# Side-chain replacements in a minibinder for a RidA family protein

The target is a RidA family protein from Alphaproteobacteria.

Target sequence: MKNRIFAGVPSEEMAGYAKAVIVGTTVYVSGTTGRDPDTGNFPDNAAQQARNALASIDKALRQAGGSLANAVVSRVYVVDQACAADVTAVLGEVFRDIRPTSTMLICEIPAPGAKVEIEITASLEC

Starting binder sequence: MTRIYRAKLGDNNFIMKAETDDDGRVTADLYYDDDPDDVFLRIFFRNEDSLQEFLSHFDGYERIQ

The two are predicted to dock like this:
Amino acid sequence: MKNRIFAGVPSEEMAGYAKAVIVGTTVYVSGTTGRDPDTGNFPDNAAQQARNALASIDKALRQAGGSLANAVVSRVYVVDQACAADVTAVLGEVFRDIRPTSTMLICEIPAPGAKVEIEITASLEC
Amino acid sequence: MTRIYRAKLGDNNFIMKAETDDDGRVTADLYYDDDPDDVFLRIFFRNEDSLQEFLSHFDGYERIQ
């Protein structure tokens, strides 16, 4: 499919979604959890999950011709207040010179073991 | 009323401005302390206890208003 990027995981087919969709110069990246790319498991540490999620998003953005530097909107979902604190520190570090708009909610995340999920919209014109 | 906290974020401090609505829900806007005009993260908390639990995970936070 042109203008769609797939990570190649089974859930994409089962749930009918793409990792990212490119519309003109705007890239919409699906909510991404923080599985270790080598093992497929979630690390126990929410900060490490956030770093994994951002790396996965960056990979998809690079396939679209951009990177995390192009992020303009960030939506972040965490499972509790401790995870919120850990992930806030990661976002503060990673996004300091990027400065997307950013919202965080505390809520359930369906994947067992997920502590964080991150949804990014990017603009290739940045 | 707006409550203002300062807490450590990695090697930097952040400023958090929290507002509670009539239903007890809290909206918190976070700023780097050297860039006070731009929100870098907005967090929604169910209530004051949730906000206080969040703050309890930071080293050395203080209320400054």
């Amino acid at each position: 499919m042109k203008n769609r990027i797939f990570a190649g995981v089974p859930s994409e087919e089962m749930a009918g979604y793409a990792k990212a969709v490119i519309v003109g110069t705007t890239v919409y990246v699906s909510g991404t959890t923080g599985r270790d790319p080598d093992t497929g498991n979630f690390p126990d540490n929410a900060a490490q999950q956030a770093r994994n999620a951002l790396a996965s998003i960056d990979k998809a953005l690079r396939q679209a011709g951009g990177s995390l530097a192009n992020a303009v909107v960030s939506r972040v979902y965490v499972v509790d207040q401790a995870c919120a604190a850990d992930v806030t520190a990661v976002l503060g570090e990673v996004f300091r010179d990027i400065r997307p708009t950013s919202t965080m909610l505390i809520c359930e995340i369906p994947a067992p073991g997920a502590k964080v999920e991150i949804e990014i919209t990017a603009s290739l014109e940045c | 009323m707006t409550r203002i906290y300062r807490a450590k974020l990695g090697d930097n401090n952040f400023i958090m401005k929290a507002e509670t609505d009539d239903d007890g829900r809290v909206t918190a806007d976070l700023y780097y302390d050297d860039d006070p005009d731009d929100v870098f993260l907005r967090i929604f908390f169910r209530n004051e206890d949730s906000l206080q639990e969040f703050l309890s995970h930071f080293d050395g936070y203080e209320r400054i208003q």

All structures and effects described here are predictions from a model, and none has been checked by experiment.

## The binder's helix, strand 2 and loop position 38

The first design, S50A, is expected to be a much weaker binder than the starting sequence, which serves as the initial reference. S50, in the binder's helix, hydrogen-bonds to target Q81. Alanine lacks the hydroxyl, and the variant cannot be placed reliably on the target, suggesting that this bond helps anchor the helix.

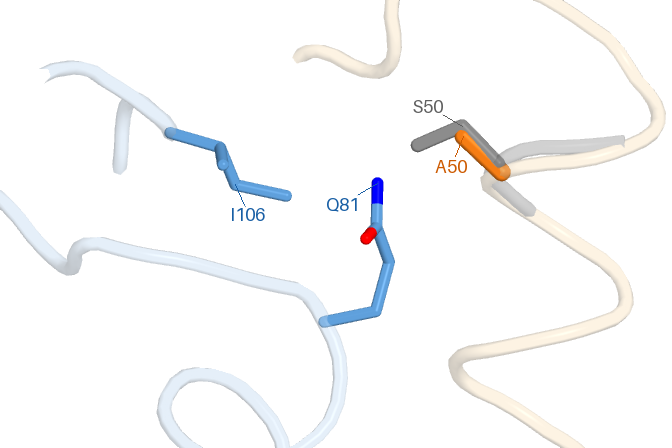
S50A beside target Q81 and I106, with the old side chain in gray, the new one in orange and target residues in blue. Throughout, dashed lines are the polar contacts of just the one model drawn; only those that persist from model to model count as bonds in the text.

N12Q, in binder strand 2, outperforms the reference in silico. Asparagine only grazes target R96, whereas glutamine hydrogen-bonds to the backbone of target A89 and rests against G92. The extra methylene probably brings the amide within reach of the target helix. This design becomes the reference.

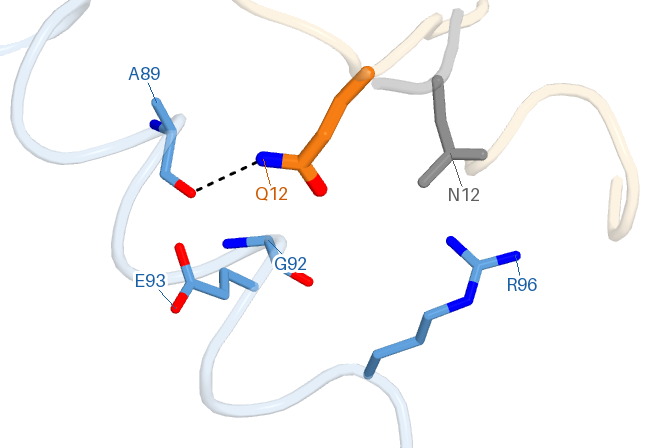
N12Q with target A89, G92, E93 and R96.

The loop replacement D38A is predicted to be beneficial and is carried forward with N12Q. Both aspartate and alanine make only marginal contact with target R99, so the contacts do not explain the gain.

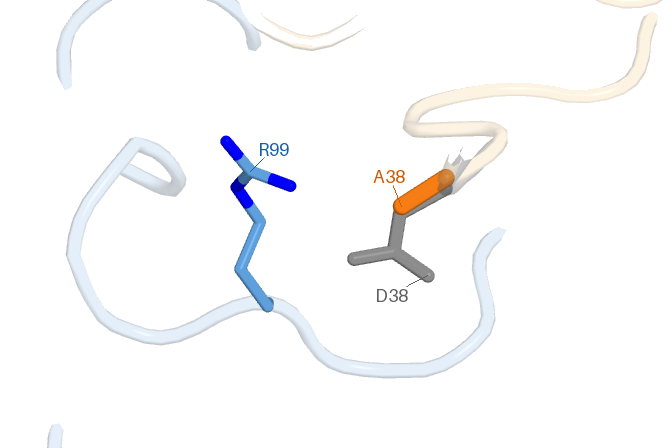
D38A near target R99.

## The binder's sheet face and helix position 54

L41F, in strand 4, is far inferior by the score. Binder L41 lies against target helix residues T88 and L91 and strand residues S102, T103 and M104. With phenylalanine, no dependable binding arrangement emerges. The space between helix and strand may be too tight for a rigid ring, and leucine stays.

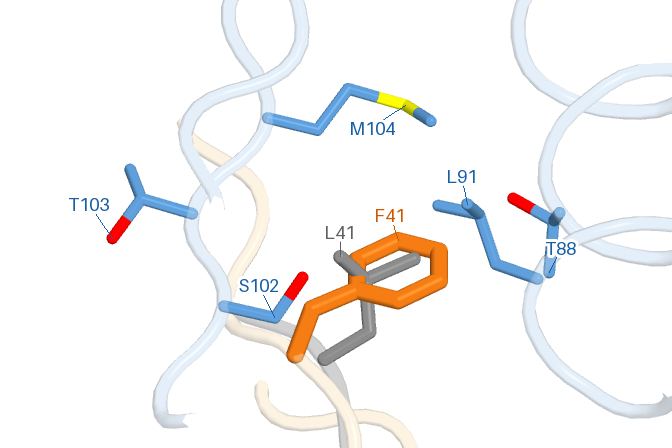
L41F laid onto the reference pose, among target T88, L91, S102, T103 and M104.

Back in strand 2, Q12M underperforms in silico. In the current reference, binder Q12 touches target G92 and hydrogen-bonds to the backbone of both A89 and E93. Methionine contacts all three, and binder F40 gains contact with target T88, but the hydrogen bonds disappear. Nonpolar packing seems a poor substitute for the amide, so glutamine is kept.

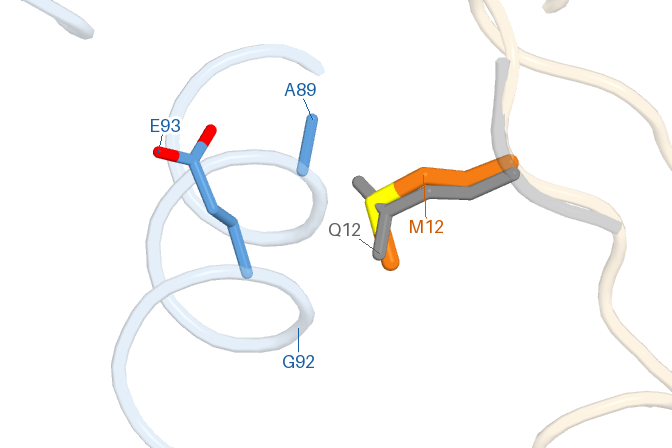
Q12M alongside target A89, G92 and E93.

The strand 3 replacement L30W is predicted to be strongly deleterious. Leucine scarcely reaches target T88, while tryptophan packs against it. However, binder Q12 loses its contact with target G92 and its bond to the E93 backbone. The bulky indole may make its own contact at the cost of shifting nearby ones.

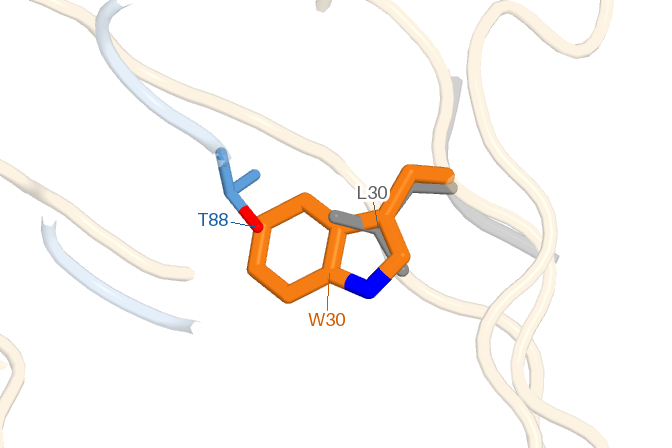
L30W next to target T88.

With F54R in its helix, the design is expected to be a far weaker binder. Binder F54 covers target Q81, A84 and A85, whereas the arginine variant has no convincing modelled position on the target. A patch built around two alanines suits a hydrophobic ring and probably offers little to compensate for burying a charge.

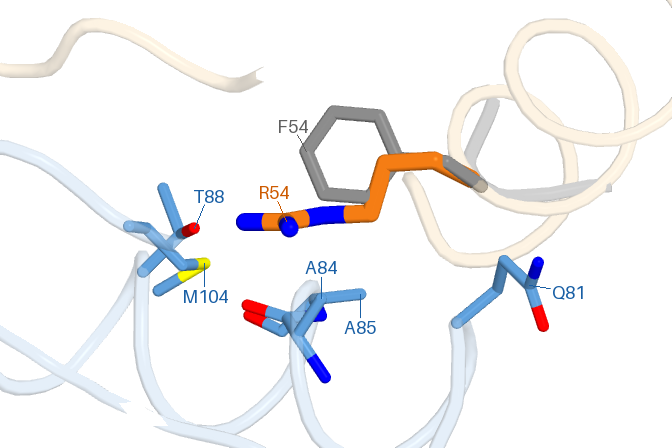
F54R superimposed on the reference pose, with target Q81, A84, A85, T88 and M104.

L41W is predicted to be severely damaging. Leucine's contacts with target T88, L91 and S102 through M104 again give way to an uncertain placement of the binder. That both aromatic replacements fare so poorly supports the idea of a site restricted in size or shape.

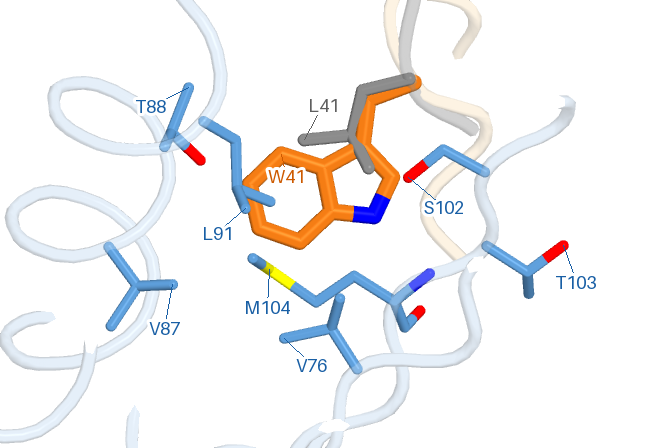
L41W laid onto the reference pose, with target residues including T88, L91, S102 and M104.

Y32E, in strand 3, underperforms by a wide margin in silico. Binder Y32 lies against target G92, R96 and R99 and hydrogen-bonds to the backbone of G92 and R96. The glutamate variant yields no trustworthy complex. Although its charge complements the arginines, it presumably cannot supply the ring's broad surface or the hydroxyl's ability to donate a hydrogen bond.

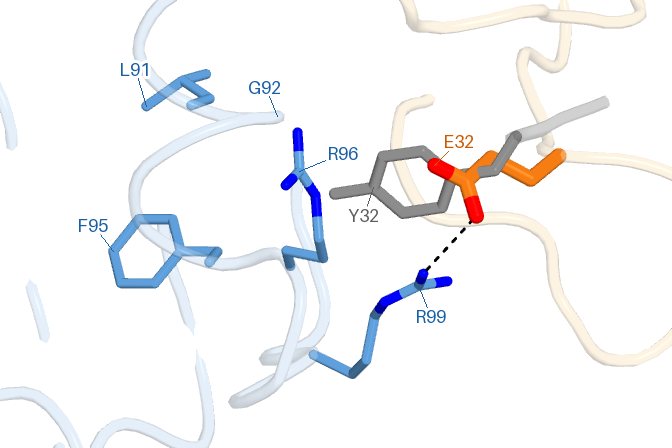
Y32E with target L91, G92, F95, R96 and R99.

By the score, F40L in strand 4 is greatly inferior. Phenylalanine contacts target L91 and G92 in the reference, but leucine retains only G92. Glycine leaves an open spot on a helix surface, and a flat ring may be better able to lie across it and reach L91. The reference remains N12Q+D38A.

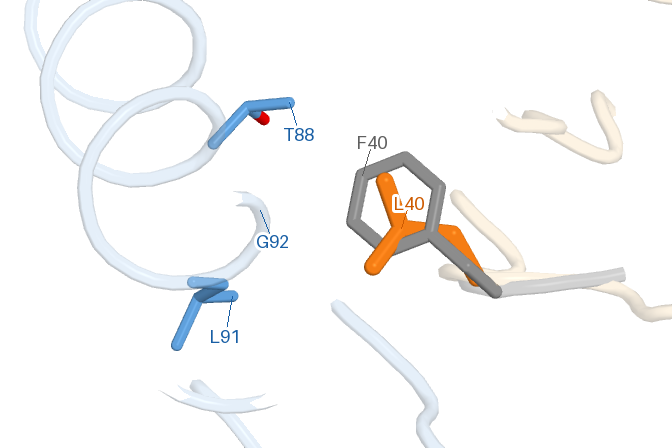
F40L facing target T88, L91 and G92.

## The loop beside target R96 and R99

A38V is predicted to be neutral, and alanine is retained. Either side chain merely brushes target R99. Their similar outcomes suggest that the earlier gain at this position owes more to removing aspartate than to any special fit of alanine.

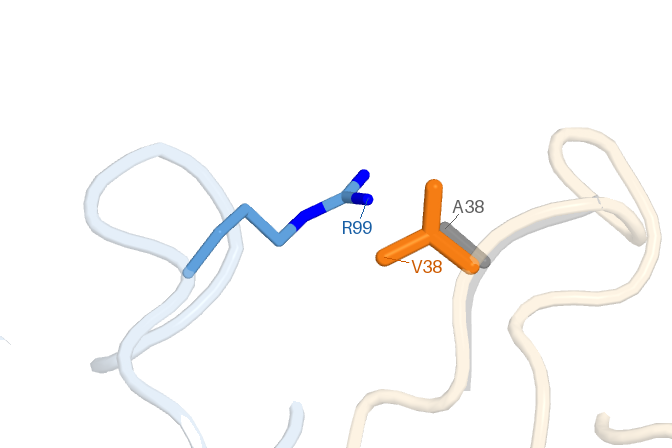
A38V near target R99.

The D34G design is expected to be a weaker binder than the reference. Binder D34 forms a salt bridge with target R96, while glycine makes no lasting contact. Two hydrogen bonds to the target backbone also vanish, from binder Q12 to E93 and from binder Y32 to R96. The salt bridge may steady these neighbouring interactions, or glycine may loosen the loop. Aspartate stays.

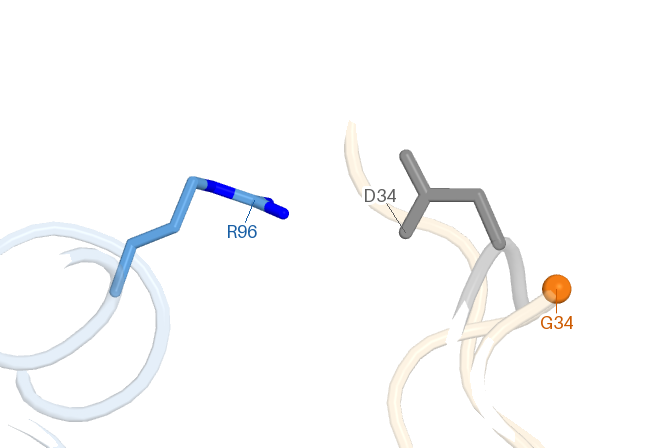
D34G beside target R96.

## The target helix around A85 and A89

F54L is predicted to be deleterious and is not adopted. Leucine touches the same target residues as phenylalanine, namely Q81, A84 and A85, so no lost partner explains the result. It plausibly covers the patch less fully while preserving its hydrophobic character, which would fit a milder penalty than that of arginine.

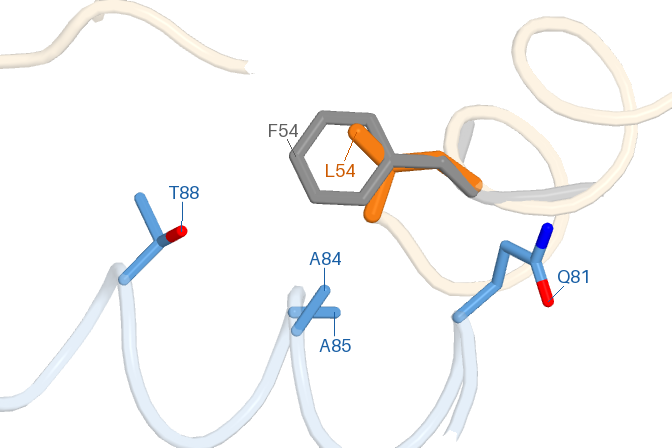
F54L against target Q81, A84, A85 and T88.

In strand 1, L9K is superior by the score. Leucine contacts target A85, T88 and A89 in the reference. Lysine keeps A85 and A89, gives up T88, and adds both packing and a salt bridge with target D86. Its methylene chain appears to do much of leucine's work while its charged tip reaches the acid. The reference is now L9K+N12Q+D38A.

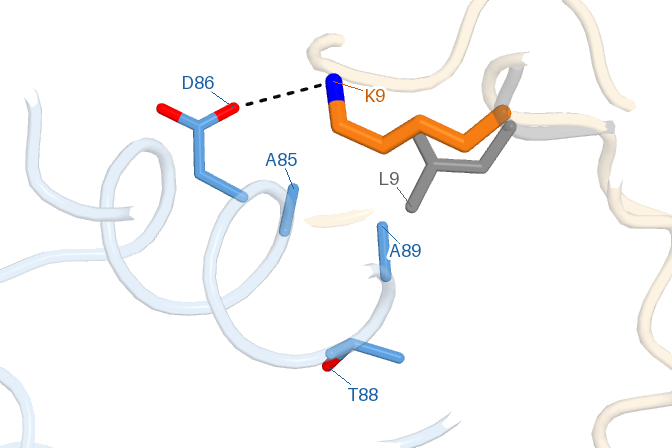
L9K with target A85, D86, T88 and A89.

F14W, in strand 2, underperforms this new reference in silico. Phenylalanine only skims target T88, A89 and G92. Tryptophan settles against T88 and A89, and binder F40 also gains contact with T88, but binder Q12 loses its bond to the target E93 backbone. As with L30W, extra bulk seems to disturb a polar interaction worth more than the added packing.

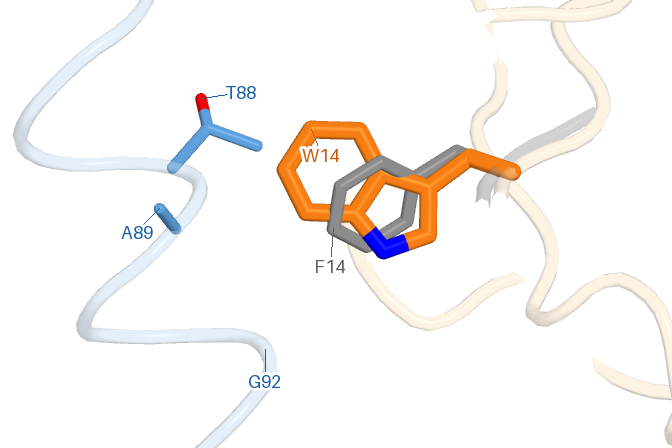
F14W facing target T88, A89 and G92.

## The paired strand and the following loop

The strand 4 replacement R42L is predicted to be damaging and is dropped. Both residues make backbone-to-backbone hydrogen bonds with target S102 and M104, so the contacts leave the decline unexplained.

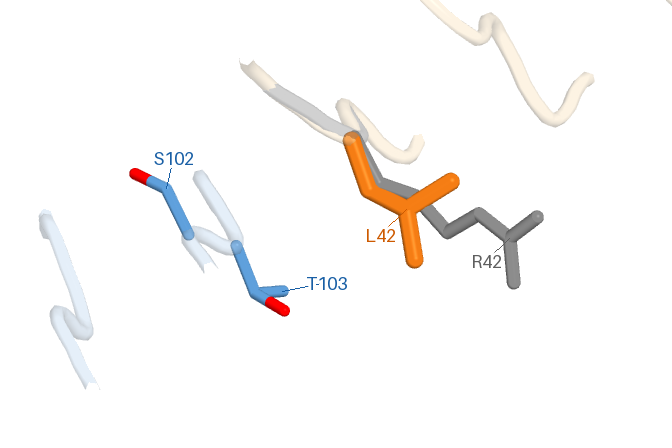
R42L alongside target S102 and T103.

N47D is predicted to be tolerated, with essentially no change from the reference. Neither asparagine nor aspartate at this binder loop position contacts the target consistently, which probably explains why the added charge matters little. Asparagine is kept.

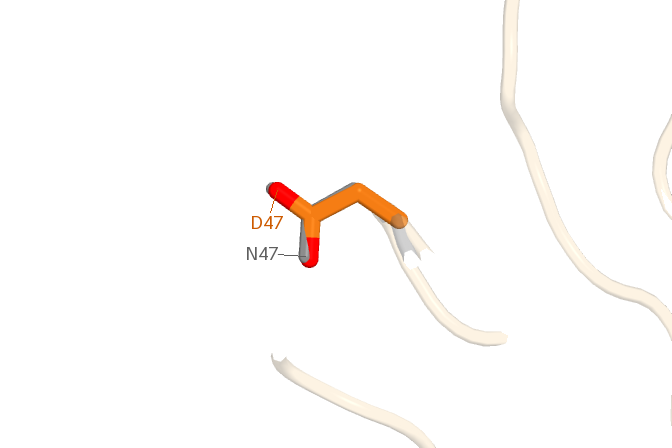
N47D, with no target residue near enough to be drawn.

## The interface as a whole

The best design overall is L9K+N12Q+D38A. It is expected to be a much stronger binder than the starting sequence, and its interface is modelled with confidence.

Final binder sequence: MTRIYRAKKGDQNFIMKAETDDDGRVTADLYYDDDPDAVFLRIFFRNEDSLQEFLSHFDGYERIQ

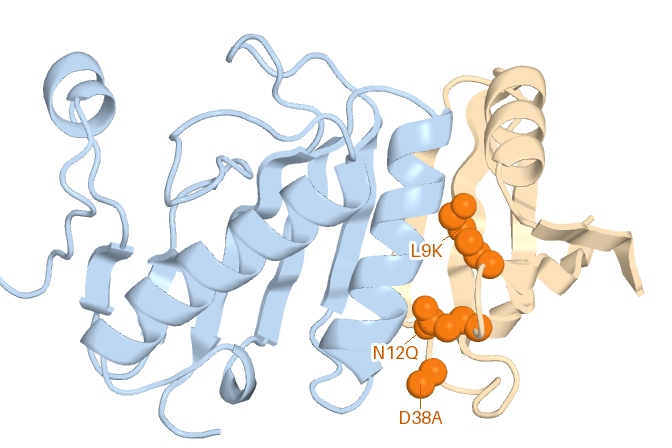
The final complex, with the target in pale blue, the binder in pale orange and the side chains of L9K+N12Q+D38A as orange spheres.

The predictions favor a binder that pairs a strand with the target's strand while covering the adjacent helix. Binder R42 and F44 supply the backbone hydrogen bonds to target S102 and M104, and binder I43, F44 and F45 add hydrophobic packing along target T103 to I106. Between the target's helix and strand, binder position 41 favors leucine over aromatic rings. Against the helix, positions 40 and 54 favor phenylalanine over leucine.

Around this core, the preferred polar groups each have a specific partner. Binder Q12 and Y32 bond to the target backbone, and binder S50 bonds to target Q81. Binder K9, D34 and D35 form salt bridges with target D86, R96 and R99, respectively. Position 38 favors a small nonpolar residue over aspartate, and position 42 arginine over leucine, for reasons the contacts do not reveal.

The predictions argue against tryptophan at binder positions 14, 30 and 41, against exchanging the rings at 32 and 54 for charged side chains, and against giving up the polar contacts at 12, 34 and 50. On this target, added packing is not predicted to repay the loss of a well-placed hydrogen bond.